Interviewer: The target comes from a Corynebacterium DeoR/GlpR family transcription regulator: MAAEAARLVEPGSCVLVDSGTTPTAVARNLAGMDITALAMSLYAGAALAKTPGSDVIIPGGTVNSDDLAVYGAEAVETVLSMRFDLAIVGICACTPSVGLMSPNLTEATIKRAYFQAARRVIVVTTPEKFTRMSAHRVATFDQVDTVITTTDLSQDLAQDVVDAGANLTMVPVEGA

The starting minibinder is: NERNFRIFGLSPEEFLEIAKKRLEKAEEDAEDGSEESEERLEEAEDLYEVAEDLMEQYQEENQ

Predicted structure:
């Protein structure tokens, strides 16, 4: 998943990299590329900054002690003050009929800002997320340019994602 | 200086302290031996390395 998402990033572009383990893996695959990146977690920022080549920014705001993600009004303001060619976004709950969801308003607010600030949004997530419900709507799949997941997503769910308006890329499960 | 890395809202000292705590936790978890904990250890090592580099740069600038 991470390598496939990284192939969508063009040199010279402005990119948002979301918090979470999957977007952090994408950040590792982007390391050394000539990009401007806003990283929404300390982990994603470090993955990019370890190798010279990128302009890497971590916004101000509240650093969550569990995942080291940056949230809050200052982080939202920074996202909305920039224009991104691409946003690489993780999600923990989605269904084709409802779209992307978050468990709390703080996370939903920042993710909604990603969709406002980016020309294209790429969602990178695992198949088990596609049947989960959560309280706060973030976006519908027709607002998503491409969903990247693994080939163990059921055929019915895969069709439903495409029918909901997103491009779908499925990559082999690694180690299988 | 070819590394263009900026953190707003944390001092280099605060960033390093966070990174140290995450590395210690990841090292403890990796003793219980899972492939997932090894991936978390690599992330924590990267975080710590970057935090150390930022701290060294800050000290060289007489701050």
């Amino acid at each position: 998943m991470a390598a496939e998402a990284a192939r969508l990033v063009e040199p010279g572009s402005c990119v948002l990299v979301d918090s979470g383990t999957t977007p952090t893996a994408v950040a590792r695959n982007l390391a050394g590329m000539d990009i401007t990146a806003l990283a929404m977690s300390l982990y994603a920022g470090a993955a990019l900054a370890k190798t010279p080549g990128s302009d890497v920014i971590i916004p101000g705001g509240t650093v969550n002690s569990d995942d080291l993600a940056v949230y809050g009004a200052e982080a939202v303001e920074t996202v909305l003050s920039m224009r991104f060619d691409l946003a690489i976004v993780g999600i923990c709950a989605c269904t084709p009929s409802v779209g992307l969801m978050s468990p709390n308003l703080t996370e939903a607010t920042i993710k909604r800002a990603y969709f406002q600030a980016a020309r294209r949004v790429i969602v990178v997530t695992t198949p088990e997320k596609f049947t989960r419900m959560s309280a706060h709507r973030v976006a519908t799949f027709d607002q998503v340019d491409t969903v990247i997941t693994t080939t163990d997503l059921s055929q019915d769910l895969a069709q439903d994602v495409v029918d909901a308006g997103a491009n779908l890329t499925m990559v082999p499960v690694e180690g299988a | 200086n070819e590394r263009n890395f900026r953190i707003f809202g944390l001092s280099p000292e605060e960033f390093l302290e966070i990174a140290k705590k995450r590395l210690e936790k990841a090292e403890e978890d990796a003793e219980d031996g899972s492939e997932e904990s090894e991936e978390r250890l690599e992330e924590a090592e990267d975080l710590y390395e970057v935090a150390e580099d930022l701290m060294e740069q800050y000290q060289e600038e007489n701050q």

Where do they meet?

Designer: The binder's strand pairs with the target's strand at Val56 and Ile58. Its two helices cover the target's Leu42, Tyr43, Ala46, Ala49 and Leu68, with salt bridges to the target's Arg28 and Lys50. These structures and binding effects may be plausible, but all are computed, not measured.

Interviewer: What happens with the binder mutations Arg3→Phe, Phe8→Leu, Arg40→Tyr and Leu47→Asn?

Designer: The mutant ranks far lower, with no reliable placement on the target. Leu47 normally rests against the target's Leu42, Tyr43 and Ala46, a greasy patch that probably suits polar asparagine poorly, though any of the mutations could contribute.

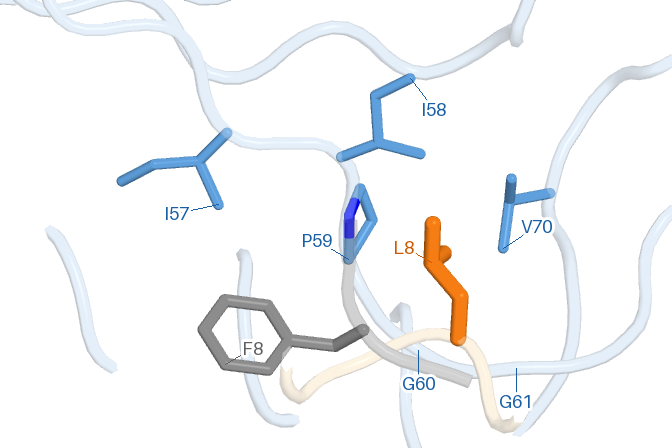
Phe8→Leu overlaid on the starting pose near the target's Ile57 and Ile58, with the old side chain gray, the new orange and target residues blue. The close-ups each come from a single predicted structure, whose polar contacts are dashed; some don't hold up in repeat predictions, and the text doesn't count them.

Interviewer: And Phe5→Asn, Arg6→Leu, Arg22→Val and Glu49→Gln?

Designer: Computed binding goes down sharply, and the pose is again uncertain. The binder gives up Phe5, which covers the target's Ala49, Val56 and Ile58, and Arg22, which hydrogen-bonds to the target's backbone. Losing that hydrophobic cover is one plausible cause.

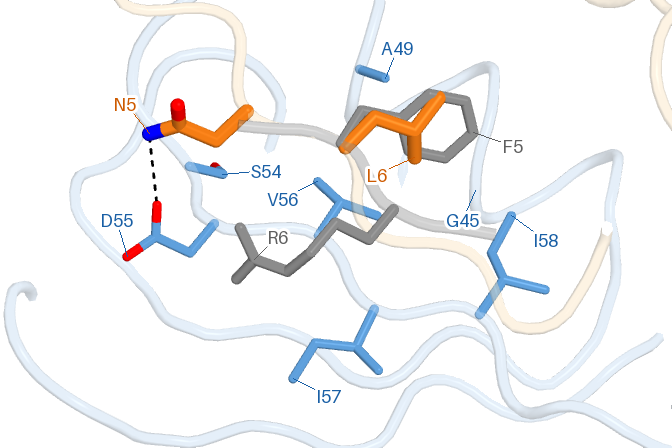
Phe5→Asn and Arg6→Leu near the target's Ala49, Val56 and Ile58.

Interviewer: What about Ile7→Val with Phe15→Leu?

Designer: This mutant ranks higher and becomes the best design so far. Val7 still meets the target's Ile58, and Leu15 its Leu42. Smaller hydrophobic side chains may fit more comfortably, but the unchanged contacts don't explain the gain.

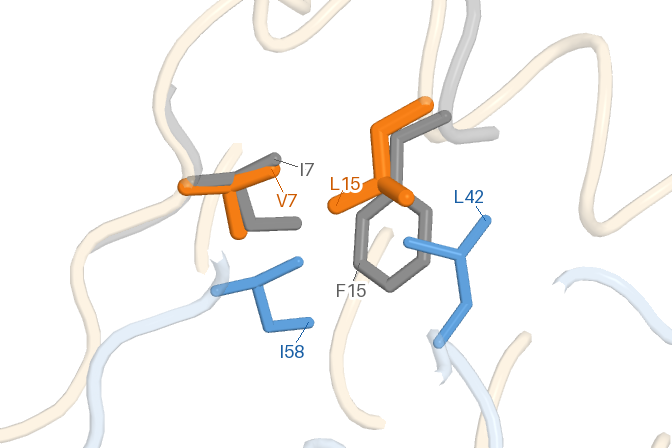
Ile7→Val and Phe15→Leu beside the target's Ile58 and Leu42.

Interviewer: From there, Arg3→Lys and Arg6→Ser?

Designer: They are predicted to weaken binding greatly. Position 3 has no lasting contact either way, but the binder's residues 4, 6 and 8 lose their backbone hydrogen bonds to the target's Val56 and Ile58. Serine may support the strand less well.

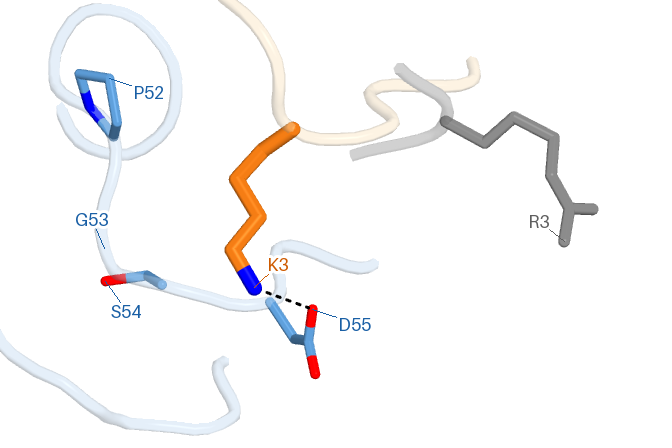
Arg3→Lys near the target's Pro52 to Asp55, with the earlier binder overlaid on the new pose.

Interviewer: How do Arg3→Gln, Leu10→Val and Glu42→Asn fare?

Designer: Much lower in rank. The shorter Val10 no longer reaches the target's Leu42 and only grazes its Val63, while neutral Asn42 gives up a salt bridge to the target's Arg28. Either loss could matter.

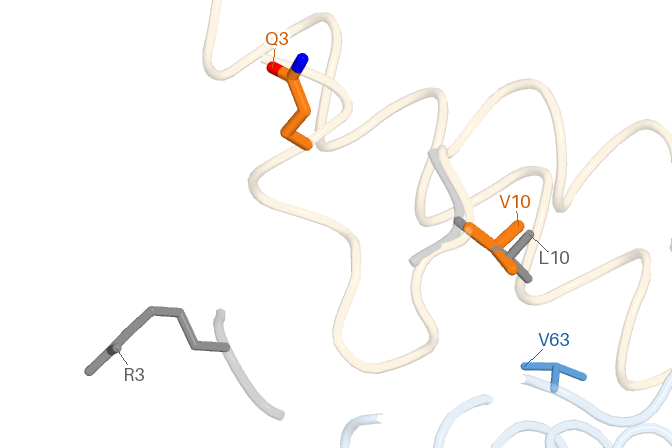
Arg3→Gln and Leu10→Val with the target's Val63, the earlier binder overlaid on the new pose.

Interviewer: What of Asn4→Lys, Phe5→Met, Arg6→Ile and Arg22→Ala?

Designer: The mutant is expected to be a stronger binder, and all four mutations carry forward. The strand stays paired, and flexible Met5 takes over the phenylalanine's contacts with the target's Gly45, Ala49, Val56 and Ile58. Isoleucine favors strands, and Lys4 lies near the target's acidic Asp55, so both may help. The gain comes despite Ala22 losing hydrogen bonds to the target's Ser65 and Asp66.

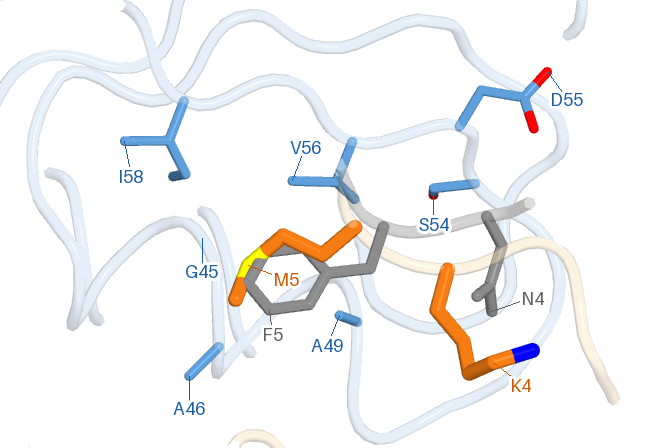
Phe5→Met and Asn4→Lys near the target's Ala49, Asp55, Val56 and Ile58.

Interviewer: And Glu2→Arg, Arg3→Ile and Phe8→Val?

Designer: Computed binding goes up, making this the best design so far. Val8 keeps the backbone bond to the target's Ile58 and trades contact with Ile57 for Pro59 and Gly60. Arg2 and Ile3 only brush the target, while the binder's Glu39 gains contact with the target's Thr21. A compact, strand-favoring valine may suit this spot, but its share isn't isolated.

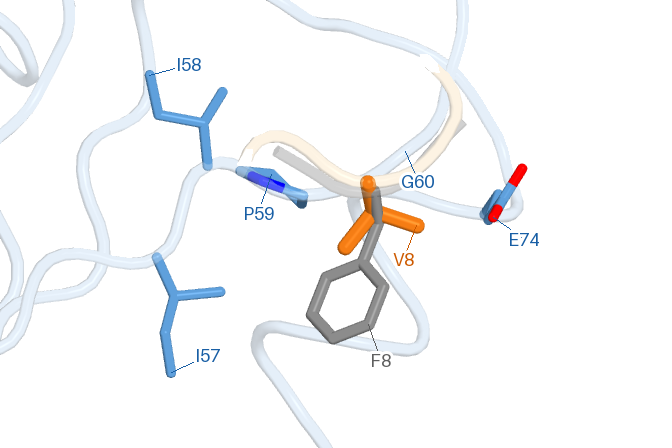
Phe8→Val beside the target's Ile57, Ile58, Pro59 and Gly60.

Interviewer: What comes of Ile6→Ser, Ile18→Val, Glu43→Ser and Leu47→Ile?

Designer: A much weaker binder is expected. Ser6 keeps its backbone bonds this time, and Ile47 keeps leucine's partners. But Val18 loses the target's Leu68, Ser43 trades the target's Thr24 for a hydrogen bond to Arg28, and the binder's Leu15 leaves the target's Leu42. Thinner packing may be responsible.

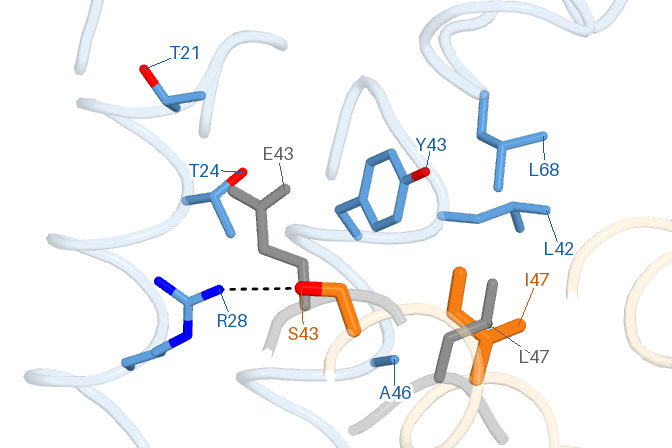
Leu47→Ile and Glu43→Ser near the target's Thr24, Arg28, Leu42 and Tyr43.

Interviewer: How about Glu39→Gln, Glu43→Asn and Ala44→Ile?

Designer: That mutant ranks far lower. Gln39 hardly reaches the target's Thr21, and Asn43 loses the target's Thr24, although it hydrogen-bonds to Arg28. Ile44 adds packing against the target's Tyr43. Removing two negative charges near the target's arginine may outweigh the new contacts.

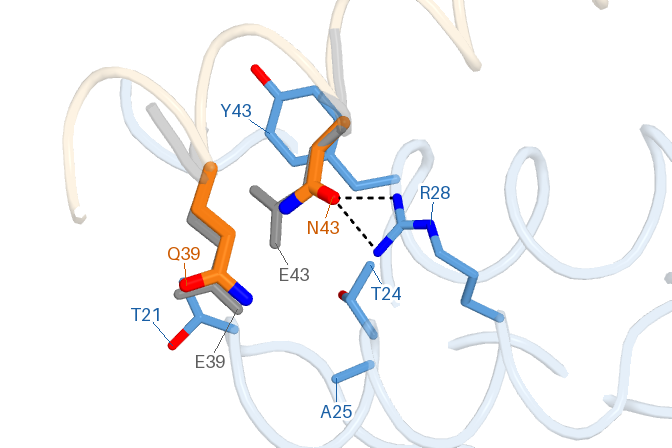
Glu43→Asn and Glu39→Gln near the target's Thr21, Thr24, Arg28 and Tyr43.

Interviewer: And Ser11→Glu with Glu27→Gln?

Designer: Computed binding hardly moves, so the best design so far stays. Neither position holds a contact with the target before or after, which probably explains the tolerance.

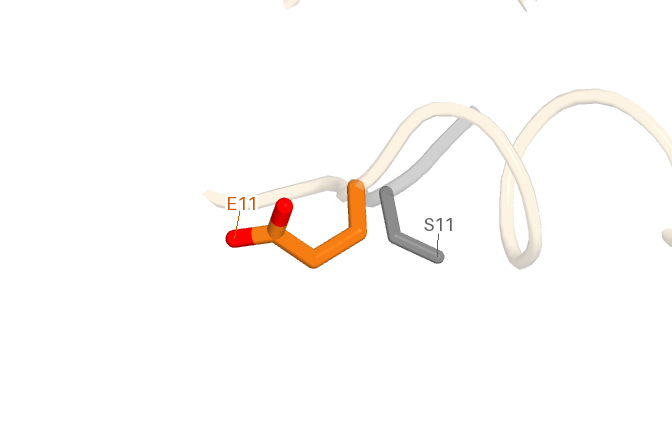
Ser11→Glu, with no target residue near enough to show.

Interviewer: What do Arg40→Lys and Glu42→Arg do?

Designer: They leave the rank about level and aren't kept. Lys40 loses the arginine's packing on the target's Tyr43 and its hydrogen bond to the Asp66 backbone. Arg42 lies against the target's Arg28, with like charges close together. Both look unfavorable, so the contacts don't account for this result.

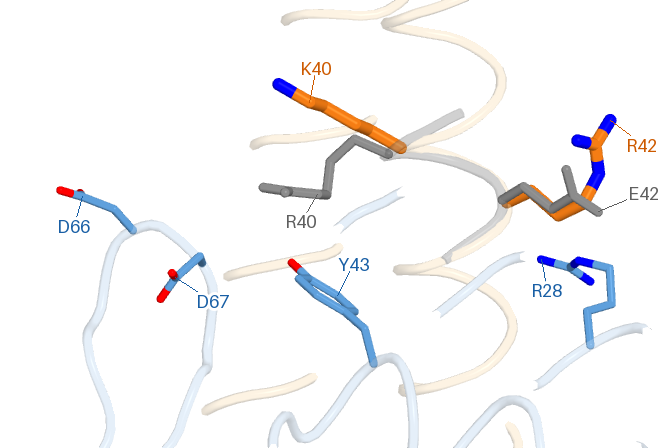
Glu42→Arg and Arg40→Lys near the target's Arg28, Tyr43 and Asp66.

Interviewer: And Leu15→Ile with Ala44→Ser?

Designer: Predicted binding is essentially unchanged, and neither is adopted. Ile15 loses the target's Leu42, but the binder's Ile18 picks it up, and Ser44 hydrogen-bonds to the target's Tyr43. These shifts may cancel out.

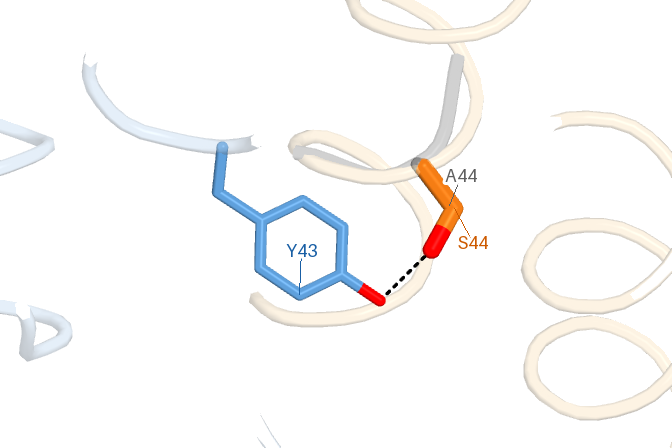
Ala44→Ser beside the target's Tyr43.

Interviewer: What about Asn1→Leu and Lys4→Thr?

Designer: The pair is predicted to weaken binding. Position 1 just skims the target's Pro52 either way. Thr4 keeps the backbone bond to the target's Val56 but cannot form the lysine's salt bridge with Asp55, which is the likelier cause.

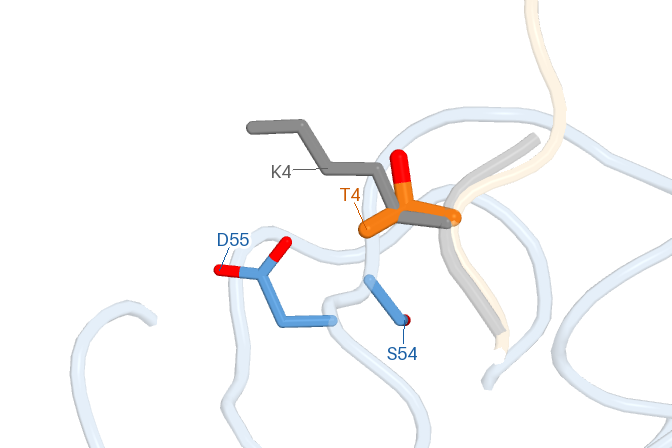
Lys4→Thr beside the target's Ser54 and Asp55.

Interviewer: How does the binder take Arg40→Trp, Ala44→Val, Asp46→Glu and Val50→Tyr?

Designer: It ranks far lower, and no dependable pose emerges. Val50 normally nestles against the target's Ala46, Ala49 and Lys50, while the binder's Asp46 forms a salt bridge with that lysine. Every replacement is bulkier, so crowding is a reasonable guess.

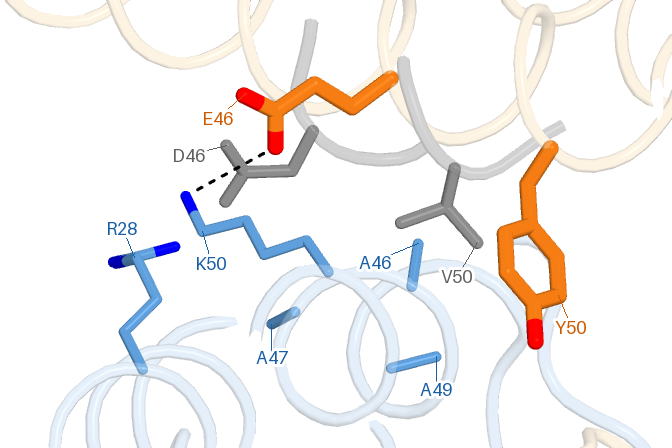
Asp46→Glu and Val50→Tyr near the target's Ala46, Ala49 and Lys50.

Interviewer: And Leu15→Tyr, Ala22→Val and Val50→Phe?

Designer: Computed binding goes down steeply. Tyr15 adds contact with the target's Ile58, and Val22 sits more firmly on its Tyr43 and Leu68. Yet Phe50 loses the target's Lys50, and the binder's Met5, Glu39 and Glu43 each lose a partner. The extra bulk may push the binder out of its fit.

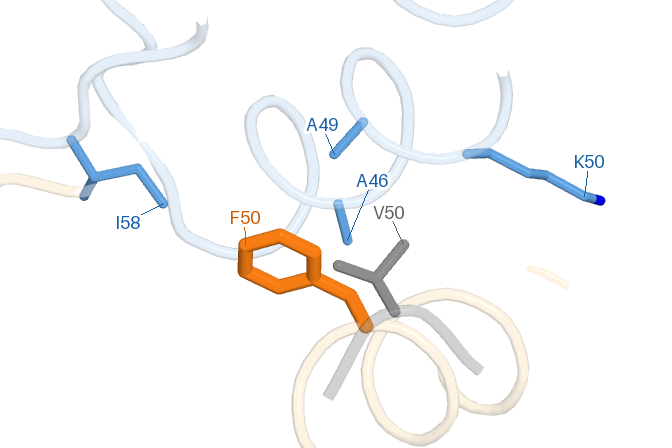
Val50→Phe near the target's Ala46, Ala49, Lys50 and Ile58.

Interviewer: What happens with Arg2→Ser, Ala22→Lys and Glu39→Asp?

Designer: The mutant is expected to be a weaker binder. Lys22 restores hydrogen bonds to the target's backbone at Ser65 and Asp66, but the shorter Asp39 misses the target's Thr21, and Ser2 loses a faint contact with its Pro52. Those losses may outweigh the regained bonds.

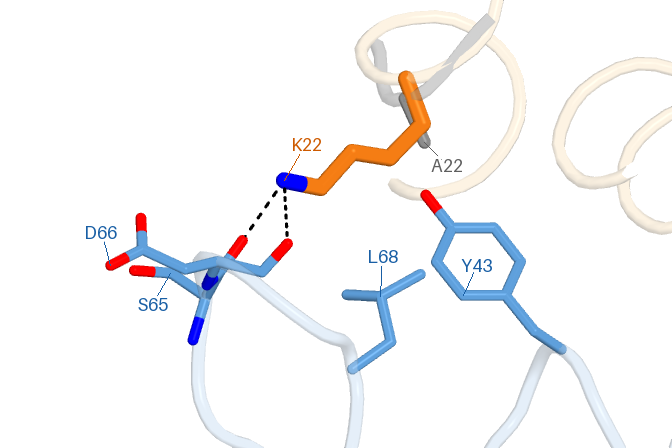
Ala22→Lys near the target's Tyr43, Ser65, Asp66 and Leu68.

Interviewer: Which design is best overall?

Designer: The one combining Glu2→Arg, Arg3→Ile, Asn4→Lys, Phe5→Met, Arg6→Ile, Ile7→Val, Phe8→Val, Phe15→Leu and Arg22→Ala. It ranks far higher than the start, with a confidently predicted interface: NRIKMIVVGLSPEELLEIAKKALEKAEEDAEDGSEESEERLEEAEDLYEVAEDLMEQYQEENQ

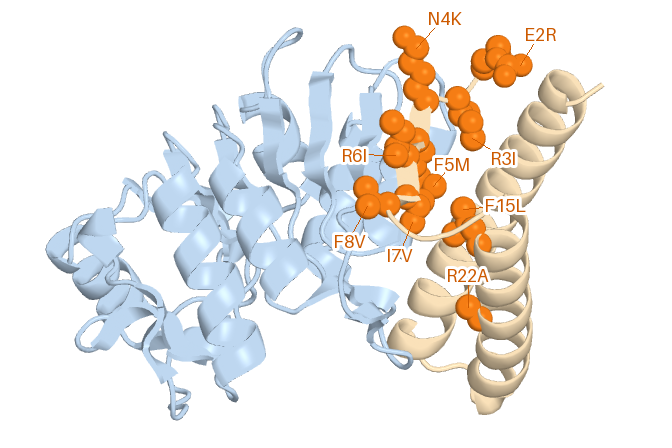
The whole final complex, with the target pale blue, the binder pale orange and side chains that differ from the start as orange spheres.

Interviewer: So what does this target want from a binder?

Designer: The predictions favor a strand whose positions 4, 6 and 8 pair with the target's Val56 and Ile58. They favor a positive side chain at 4 for the target's Asp55, methionine at 5, and branched hydrophobic residues from 6 to 8.

On the helices, they favor medium hydrophobic side chains at 15, 18 and 47 over the target's Leu42, Tyr43, Ala46 and Leu68, with small alanine at 22 and compact valine at 50. Around the edge, they favor the binder's Glu39 and Glu43 against the target's Thr21 and Thr24, and the binder's Asp46 opposite the target's Lys50.

They disfavor serine at 6, polar residues at 5 or 47, aromatic rings at 50, and shortening or neutralizing those glutamates. Because the mutations come in groups, each of these preferences is an inference.